The target is a short chain dehydrogenase family protein from Oxalobacteraceae.

Target sequence: MPKTFLSIGCGPGIGLATALRFAKEGYNIILSSRKLESLRKLAEVLGQGGAHVTLMQADASKPAQILELVGRAAIHGELVLHYNAGVLHYDPLGGLQAMPIDQQSSGELSSDLQINLSSALVAIKTALPAMRQQGGGTILLTGGGLALHPSADFLTLSIGKAGLRTAAQALFQPLKKDNIHIGTVTVCQVVDTASDAPRQIAELFWDLHAQARNDWTWEHTFG

Starting nanobody, numbered sequentially along the chain: EVQLLESGGGLVQPGGSLRLSCAASGRTISDLIMAWFRQAPGKERELVSEISPSGYIYYADSVKGRFTISRDNSKNTLYLQMNSLKPEDTAVYYCNAAYVTESPFRRYWGQGTLVTVSS

Backbone model:
């Protein structure tokens, strides 16, 4: 079966850079986001390098859509899964907006946590049976320094990054028994998409994937 | 358990058309990711087209615009309309069903139906 890389919540920074890195190694690329329009320019960049790219719409606030997305990706080939979805809030001028807990509705809190954490667990759970049937797989989680130094102004994202880090750590040994490598890159700085940081982070994700099984680790730190 | 039975294969000239059917039993297909795969002699099995429970459809680049996947949930049957057939479409075509919801992921395969495109 062909090698397949699925990017869930792919954007122009870490998501694109990681997809480019796997495309360089001959992976077929599946890009996913809630809006297909946001993926078109990313697909053009990958296609210029000769990659085979498929676009799949899925809203990470809707766990049933993530379940179907991962199921579809699994029938395309041997799966490497990259969960890169996360919620940042922006003011009307495009600046990053602090979201103190008393300024978020209950529905927004639930939706943020669904995207930042719960849908990653759905993606992992859905991928495992297919990865076991295929004799292994790789699960890559985009972490963040908010897991280590949480912020009240970015509380749902802090909880999400902490939860993803917990998942990578807790699942590492059980999944290794099934030849499934779960790992995270804990990104400890704000990443400017125009800088070299997305490429460097992508190399860390590739390194996690490419580690010999006896040398597998569950976390790399950037910054 | 799902059983899948393909039909509709045969010999056709280049430029011709065939319609493949895949009758499913044991489970309704409405909750399944249904797909057509093909395997040419000496080649690996490849994904041709898929249709998801939500109605999302995929086509391989080699068949886009010529093949149409569809399903009829009331007849529990998956279809592949193949138009403008070419010699490189010659293969055994397999129906596939994948169940990914609350149960363990399972893939079910039909026995296949041969399509030969030759003058």
């Amino acid at each position: 079966m062909p090698k397949t890389f699925l990017s869930i919540g792919c954007g122009p920074g870490i998501g694109l850079a990681t997809a480019l890195r796997f495309a360089k190694e001959g992976y077929n690329i599946i890009l996913s986001s809630r809006k297909l329009e946001s993926l078109r320019k990313l697909a053009e960049v990958l296609g210029q390098g000769g990659a085979h790219v498929t676009l799949m719409q899925a809203d990470a606030s809707k766990p049933a859509q993530i379940l179907e997305l991962v199921g579809r990706a699994a029938i395309h080939g041997e799966l490497v899964l990259h969960y890169n979805a996360g919620v940042l809030h922006y003011d009307p001028l495009g600046g990053l907006q602090a979201m103190p807990i008393d300024q978020q509705s209950s529905g927004e809190l639930s939706s943020d946590l669904q995207i930042n954490l719960s849908s990653a667990l759905v993606a992992i759970k859905t991928a495992l049976p297919a990865m076991r049937q295929q004799g292994g797989g790789t699960i890559l989680l985009t972490g963040g320094g908010l897991a280590l130094h949480p912020s009240a102004d970015f509380l749902t994202l802090s909880i999400g990054k902490a939860g993803l880090r917990t998942a990578a750590q807790a699942l590492f040994q059980p999944l290794k028994k099934d030849n499934i490598h779960i790992g995270t890159v804990t990104v400890c700085q704000v990443v400017d998409t125009a800088s070299d940081a997305p490429r460097q982070i992508a190399e860390l994700f590739w390194d996690l994937h490419a580690q010999a099984r006896n040398d597998w680790t569950w976390e790399h730190t950037f910054g | 358990e799902v059983q899948l039975l393909e039909s509709g294969g045969g010999l056709v000239q280049p430029g011709g058309s065939l319609r493949l059917s895949c009758a499913a039993s044991g489970r309704t297909i409405s909750d399944l990711i249904m797909a057509w795969f093909r395997q040419a002699p000496g080649k690996e099995r490849e994904l041709v087209s898929e249709i998801s429970p939500s109605g999302y459809i995929y086509y391989a680049d080699s068949v886009k615009g010529r093949f149409t996947i569809s399903r009829d949930n009331s007849k529990n049957t998956l279809y592949l309309q193949m138009n403008s057939l070419k010699p490189e479409d010659t293969a055994v075509y397999y129906c596939n069903a994948a169940y990914v919801t609350e149960s363990p992921f399972r893939r079910y395969w039909g026995q296949g139906t041969l399509v030969t495109v030759s003058s």

Every structure and outcome here comes from computational prediction, with no lab measurement.

## Design 1: L32F, P104V, F105W

In the starting binder, CDR1 residue Leu32 has no stable target contact. In CDR3, Pro104 grazes target Pro129, and Phe105 rests on target Pro129 and Ala130. The mutations are predicted to leave the binder far better able to bind the target.

Trp105 spreads across target Gly71, Ala74, Ile75, Pro129, Ala130 and Gln133, with a backbone hydrogen bond to Gln133. Phe32 and Val104 add no contacts, while binder Glu102 gains one with target Lys125. The improvement cannot be assigned to any single mutation. This design becomes the parent.

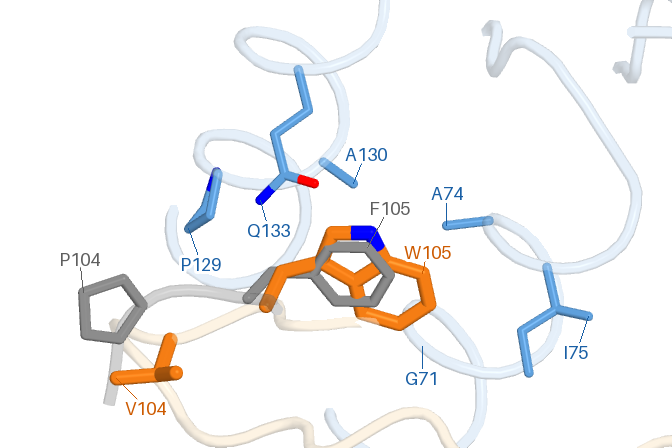
F105W and P104V beside target Ile75, Pro129 and Gln133, with old side chains gray, new ones orange and target residues blue. Here and below, any dashes link polar atoms that lie close in one sampled model; the description keeps to bonds found in a majority of the models.

## Design 2: W105F

Binder Trp105, which spans the target helices bearing Ile75 and Pro129, returns to phenylalanine. W105F seems to enhance predicted affinity greatly.

Phe105 contacts target Ala74, Ile75, Pro129 and Ala130 and keeps the backbone hydrogen bond to Gln133. The smaller ring probably fits this nonpolar patch better. This is the new parent, carrying only L32F and P104V. Their sparse contacts do not explain its advantage over the start, though they may influence loop shape.

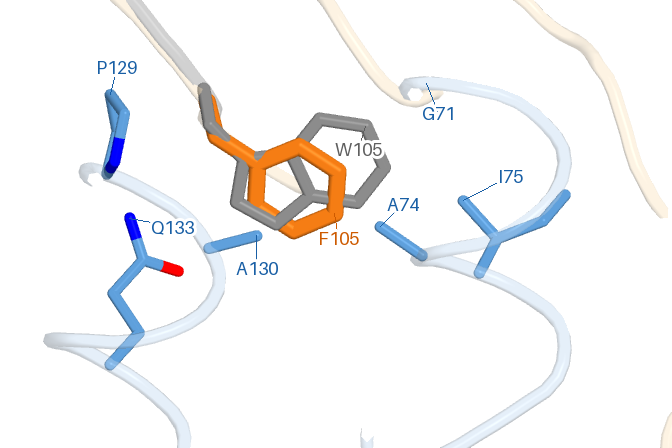
W105F among target Ala74, Ile75, Pro129, Ala130 and Gln133.

## Design 3: Y56R, Y58R, R107N

In the parent's CDR2, Tyr56 lies against target Arg72, and Tyr58 against target Thr54 and His76. In CDR3, Arg107 leans on target Ile75. The prediction suggests much poorer binding.

Arg56 forms a salt bridge with target Glu68 and hydrogen bonds to Gln57 and Gln65, and Asn107 still meets target Ile75. However, Arg58 loses the tyrosine's contacts and puts a positive charge near target Arg72, while binder Glu50 loses its hydrogen bond to target His76. Repulsion and lost contacts may outweigh the new bonds. The parent is kept.

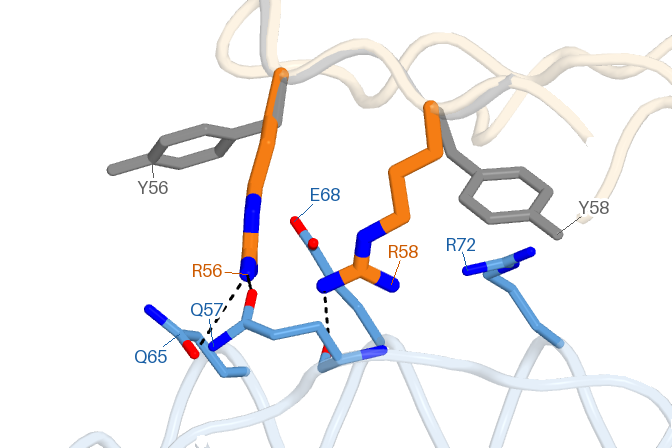
Y58R and Y56R near target Gln57, Gln65, Glu68 and Arg72, with the parent overlaid on the new pose.

## Design 4: I33H

Binder Ile33, in CDR1, sits against target Gly71 and Arg72. Predicted affinity after I33H stands about level with that of the parent.

His33 keeps both contacts and also reaches target Ile75, which gains a contact with binder Ala98 and loses one with binder Glu50. Either side chain appears able to cover this stretch of helix. Ile33 is retained.

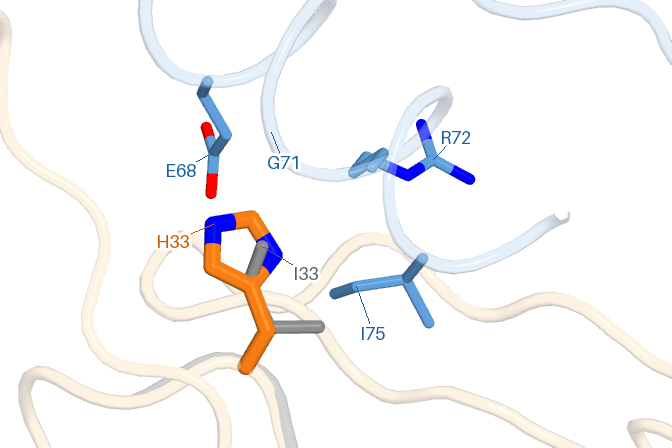
I33H beside target Glu68, Gly71, Arg72 and Ile75.

## Design 5: E50D

Binder Glu50, in CDR2, forms a salt bridge with target Arg72, touches Ile75 and hydrogen bonds to His76. For E50D, the predicted result is approximate parity in affinity.

The shorter Asp50 loses the salt bridge but preserves the other two interactions, suggesting that the bridge is dispensable while those remain. The parent keeps Glu50.

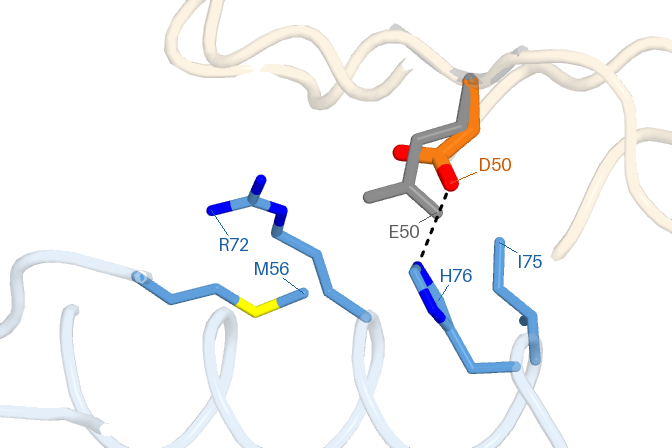
E50D with target Met56, Arg72, Ile75 and His76.

## Design 6: S52Y, V100H, R107I

Binder Ser52, in CDR2, hydrogen bonds to target Glu68 and touches Arg72. In CDR3, Val100 covers target Gly71 and Arg107 meets target Ile75. This variant is expected to be far less able to bind than the parent.

The prediction gives no reliable placement, so new contacts cannot be read. Tyrosine may be too bulky for the serine's site, but the three effects cannot be separated. None is carried forward.

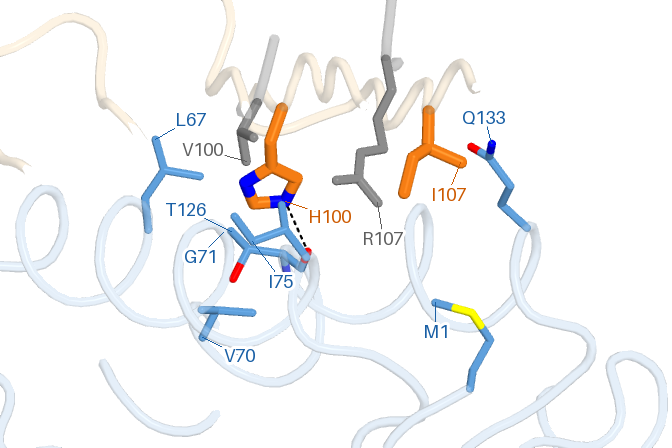
V100H and R107I with target residues including Leu67, Gly71 and Ile75.

## Design 7: I29L, I33Y, V104Y

In the parent's CDR1, Ile29 has no consistent target contact and Ile33 meets target Gly71 and Arg72. Binder Val104 brushes target Pro129. Together, the mutations seem to diminish predicted affinity sharply.

Leu29 and Tyr104 add no contacts, while Tyr33 also reaches target Ile75. In CDR2, Glu50 loses its salt bridge to target Arg72, and Ser52 and Ser54 each lose an interaction with target Glu68. The larger ring at 33 might displace CDR2, although it is not tested alone. The parent stays.

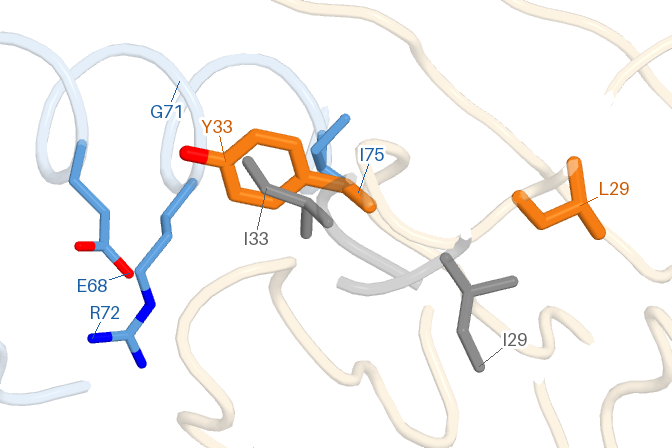
I33Y and I29L with target Glu68, Gly71, Arg72 and Ile75.

## Design 8: F105Y

Binder Phe105 occupies the patch formed by target Ala74, Ile75, Pro129 and Ala130. Modelling F105Y suggests poorer binding to the target.

Tyr105 loses target Ile75 but keeps the other contacts and the backbone hydrogen bond to Gln133. The added hydroxyl is probably awkward in these nonpolar surroundings and may shift the ring. Phe105 is retained.

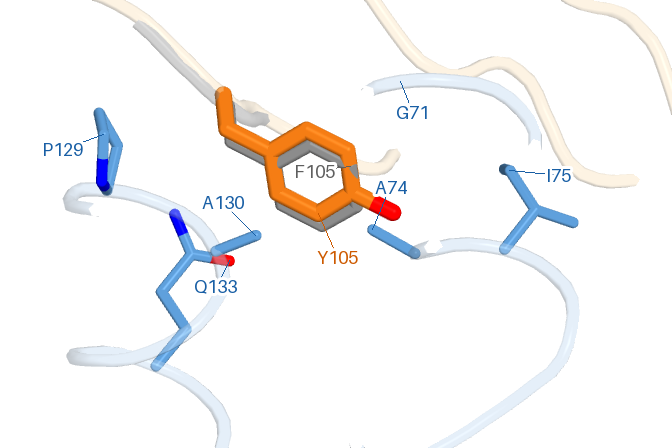
F105Y among target Ala74, Ile75, Pro129, Ala130 and Gln133.

## Design 9: E50F, S103Y, V104W

Binder Glu50 engages target Arg72, Ile75 and His76, while CDR3 residues Ser103 and Val104 only skim target Pro129. Computed affinity after these mutations stands far below that of the parent.

No dependable bound arrangement emerges. Unlike aspartate, phenylalanine at 50 cannot offer target His76 a side-chain hydrogen bond. That is one plausible cost, and crowding from the two large CDR3 rings is another. All three mutations are dropped.

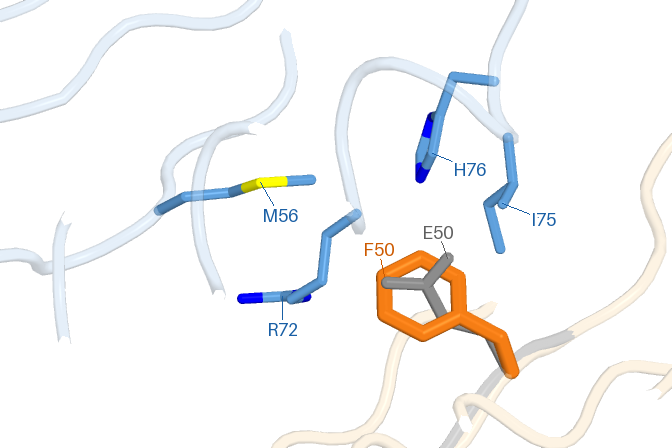
E50F near target Met56, Arg72, Ile75 and His76, with the variant overlaid on the parent's pose.

## Design 10: V100I, V104S, R107Q

In the parent's CDR3, Val100 rests on target Gly71, Val104 grazes target Pro129 and Arg107 lies against target Ile75. This variant gives a predicted loss of affinity.

Ile100 and Ser104 make the same contacts as their predecessors, while Gln107 only just reaches target Ile75. That thinner contact is the visible difference, but a combined change cannot establish it as the cause. The parent is unchanged.

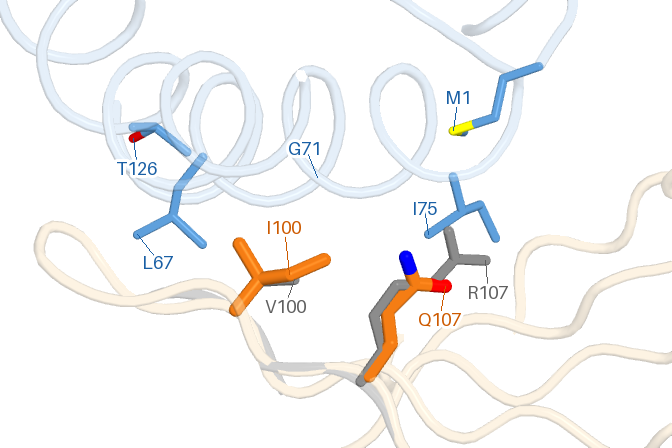
V100I and R107Q with target residues including Leu67, Gly71 and Ile75.

## Design 11: V104I

Binder Val104 makes only glancing contact with target Pro129. V104I is predicted to leave the binder about as able to bind as the parent.

Ile104 touches that proline just as lightly, so its extra carbon probably buries little additional surface. Val104 stays.

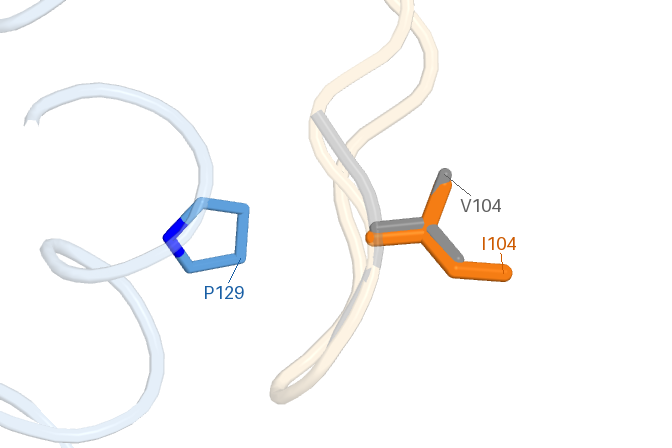
V104I beside target Pro129.

## Design 12: S54A, V100I, S103P

Binder Ser54, in CDR2, makes both side-chain and backbone hydrogen bonds with target Glu68. Binder Val100 meets target Gly71, and binder Ser103 brushes target Pro129. The combination seems to reduce modelled affinity greatly.

The binder's position is too uncertain to assign contacts. Alanine removes a hydrogen-bonding hydroxyl, proline restricts the CDR3 backbone and isoleucine adds bulk, so any of them could contribute. The parent is kept.

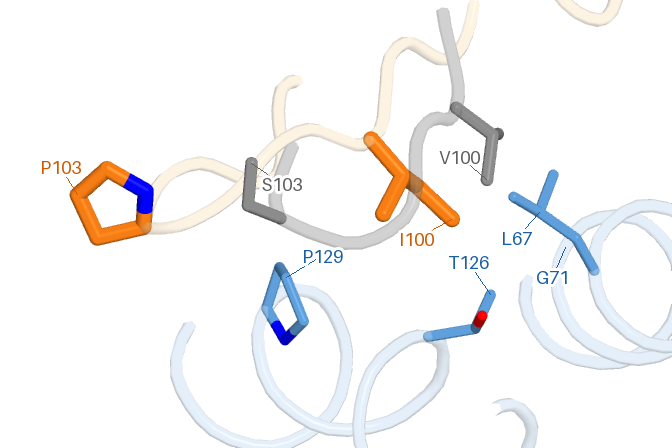
V100I and S103P with target Leu67, Gly71, Thr126 and Pro129.

## Design 13: Y58F, E102P, F105L

Binder Tyr58 contacts target Thr54 and His76. In CDR3, Glu102 lies against target Leu67 and Lys125, and Phe105 fills its nonpolar patch. The calculation suggests far poorer binding than the parent's.

Phe58 and Pro102 keep the same partners. Leu105 retains target Ala130 and the backbone hydrogen bond to Gln133, but loses Ala74, Ile75 and Pro129. Reduced coverage of the patch is a likely contributor, though the other mutations may also matter. None is adopted.

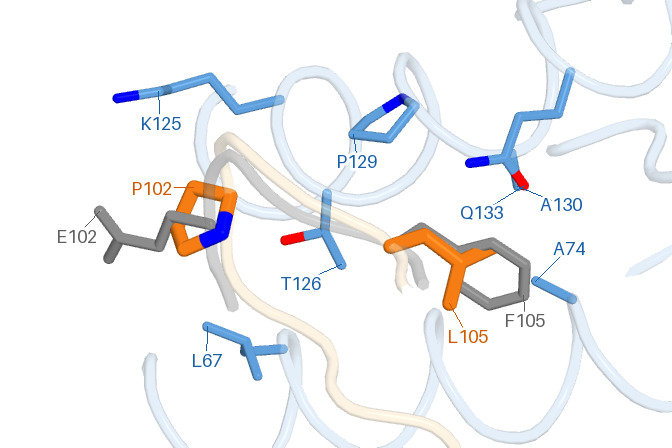
F105L and E102P with target residues including Leu67, Lys125, Pro129 and Ala130.

## Design 14: R107A

Binder Arg107, near the end of CDR3, rests against target Ile75. Predicted affinity after R107A stands far below that of the parent.

Ala107 has no lasting contact with the target. Arginine's long aliphatic stem can shield a hydrophobic neighbor, and a lone methyl group is probably too short to do so. Arg107 is retained.

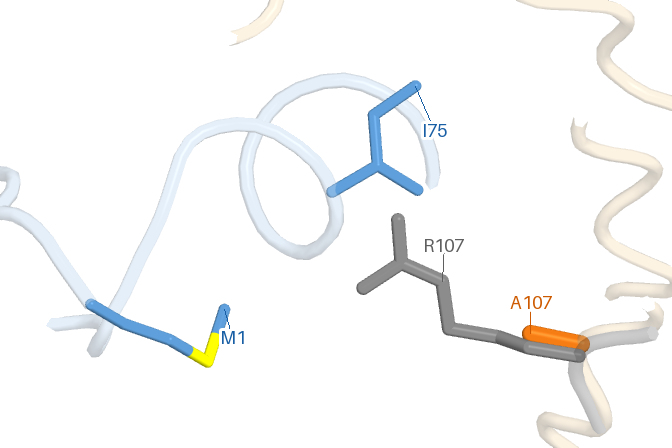
R107A with target Met1 and Ile75.

## Design 15: R107Q

Binder Arg107, beside target Ile75, now changes to glutamine alone. The predicted result is near parity with the parent's affinity.

Gln107 touches target Ile75 only lightly. Compared with alanine, this suggests that side-chain reach matters more than positive charge. It also points to V100I, V104S or a combined effect as the source of the loss in design 10. The parent keeps Arg107.

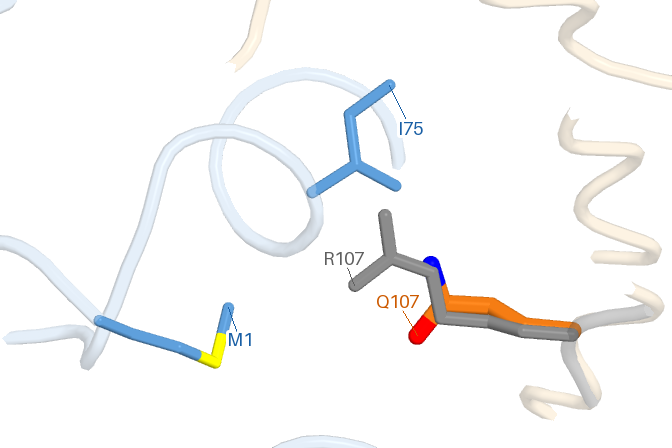
R107Q with target Met1 and Ile75.

## Design 16: Y56K

Binder Tyr56, in CDR2, lies against target Arg72. Y56K is predicted to leave the binder better able to bind the target.

Lys56 makes only light contact with target Gln57, Glu68 and Arg72, so direct packing does not explain the gain. A flexible positive side chain near Glu68 may offer some attraction, or removing the ring may let neighboring residues settle. The mutation is carried forward.

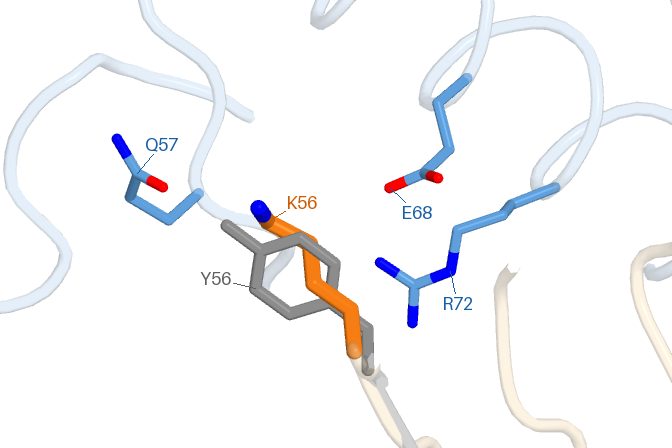
Y56K near target Gln57, Glu68 and Arg72.

## Final design

Design 16 is the best overall. It carries L32F, Y56K and P104V, has a confidently modelled interface, and is predicted to bind far better than the start.

Final sequence: EVQLLESGGGLVQPGGSLRLSCAASGRTISDFIMAWFRQAPGKERELVSEISPSGKIYYADSVKGRFTISRDNSKNTLYLQMNSLKPEDTAVYYCNAAYVTESVFRRYWGQGTLVTVSS

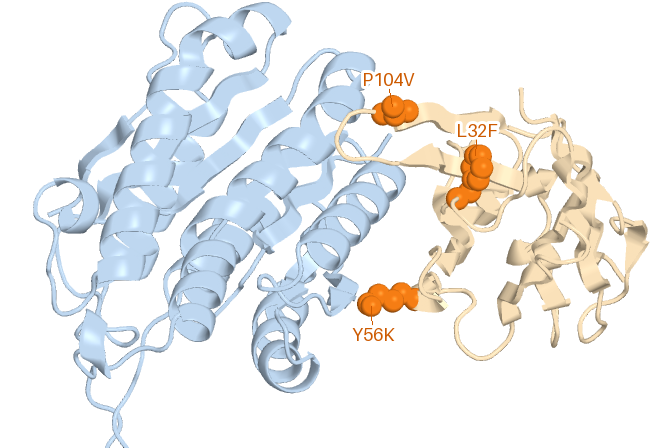
The final complex, with the target pale blue, the binder pale orange and the side chains changed by L32F, Y56K and P104V as orange spheres.

## What the target wants from a binder

The predictions favor covering the target helix from Leu67 to His76 and the adjacent patch at Pro129 and Ala130. Binder position 105 bridges the two, and phenylalanine does better there than tryptophan or tyrosine. Binder Ile33, Phe37, Ala98 and Arg107 also gather around target Ile75. Position 33 tolerates histidine, and 107 appears to need the reach of arginine or glutamine. Binder Val100 and Glu102 extend the coverage to target Gly71, Leu67 and Lys125.

In CDR2, the favored arrangement is polar: small hydrogen bond donors at 52 and 54 for target Glu68, either acidic residue at 50 for target His76, and Tyr58 over target Thr54 and His76. Lys56 and the pairing of Phe32 with Val104 are favored despite little or no direct contact.

The predictions argue against trimming binder position 107 to alanine or enlarging the ring at 105. More tentatively, since the evidence comes from combined mutations, they disfavor leucine at 105, bulky aromatics at 33, 50 or 52, and a positive charge at 58 beside target Arg72.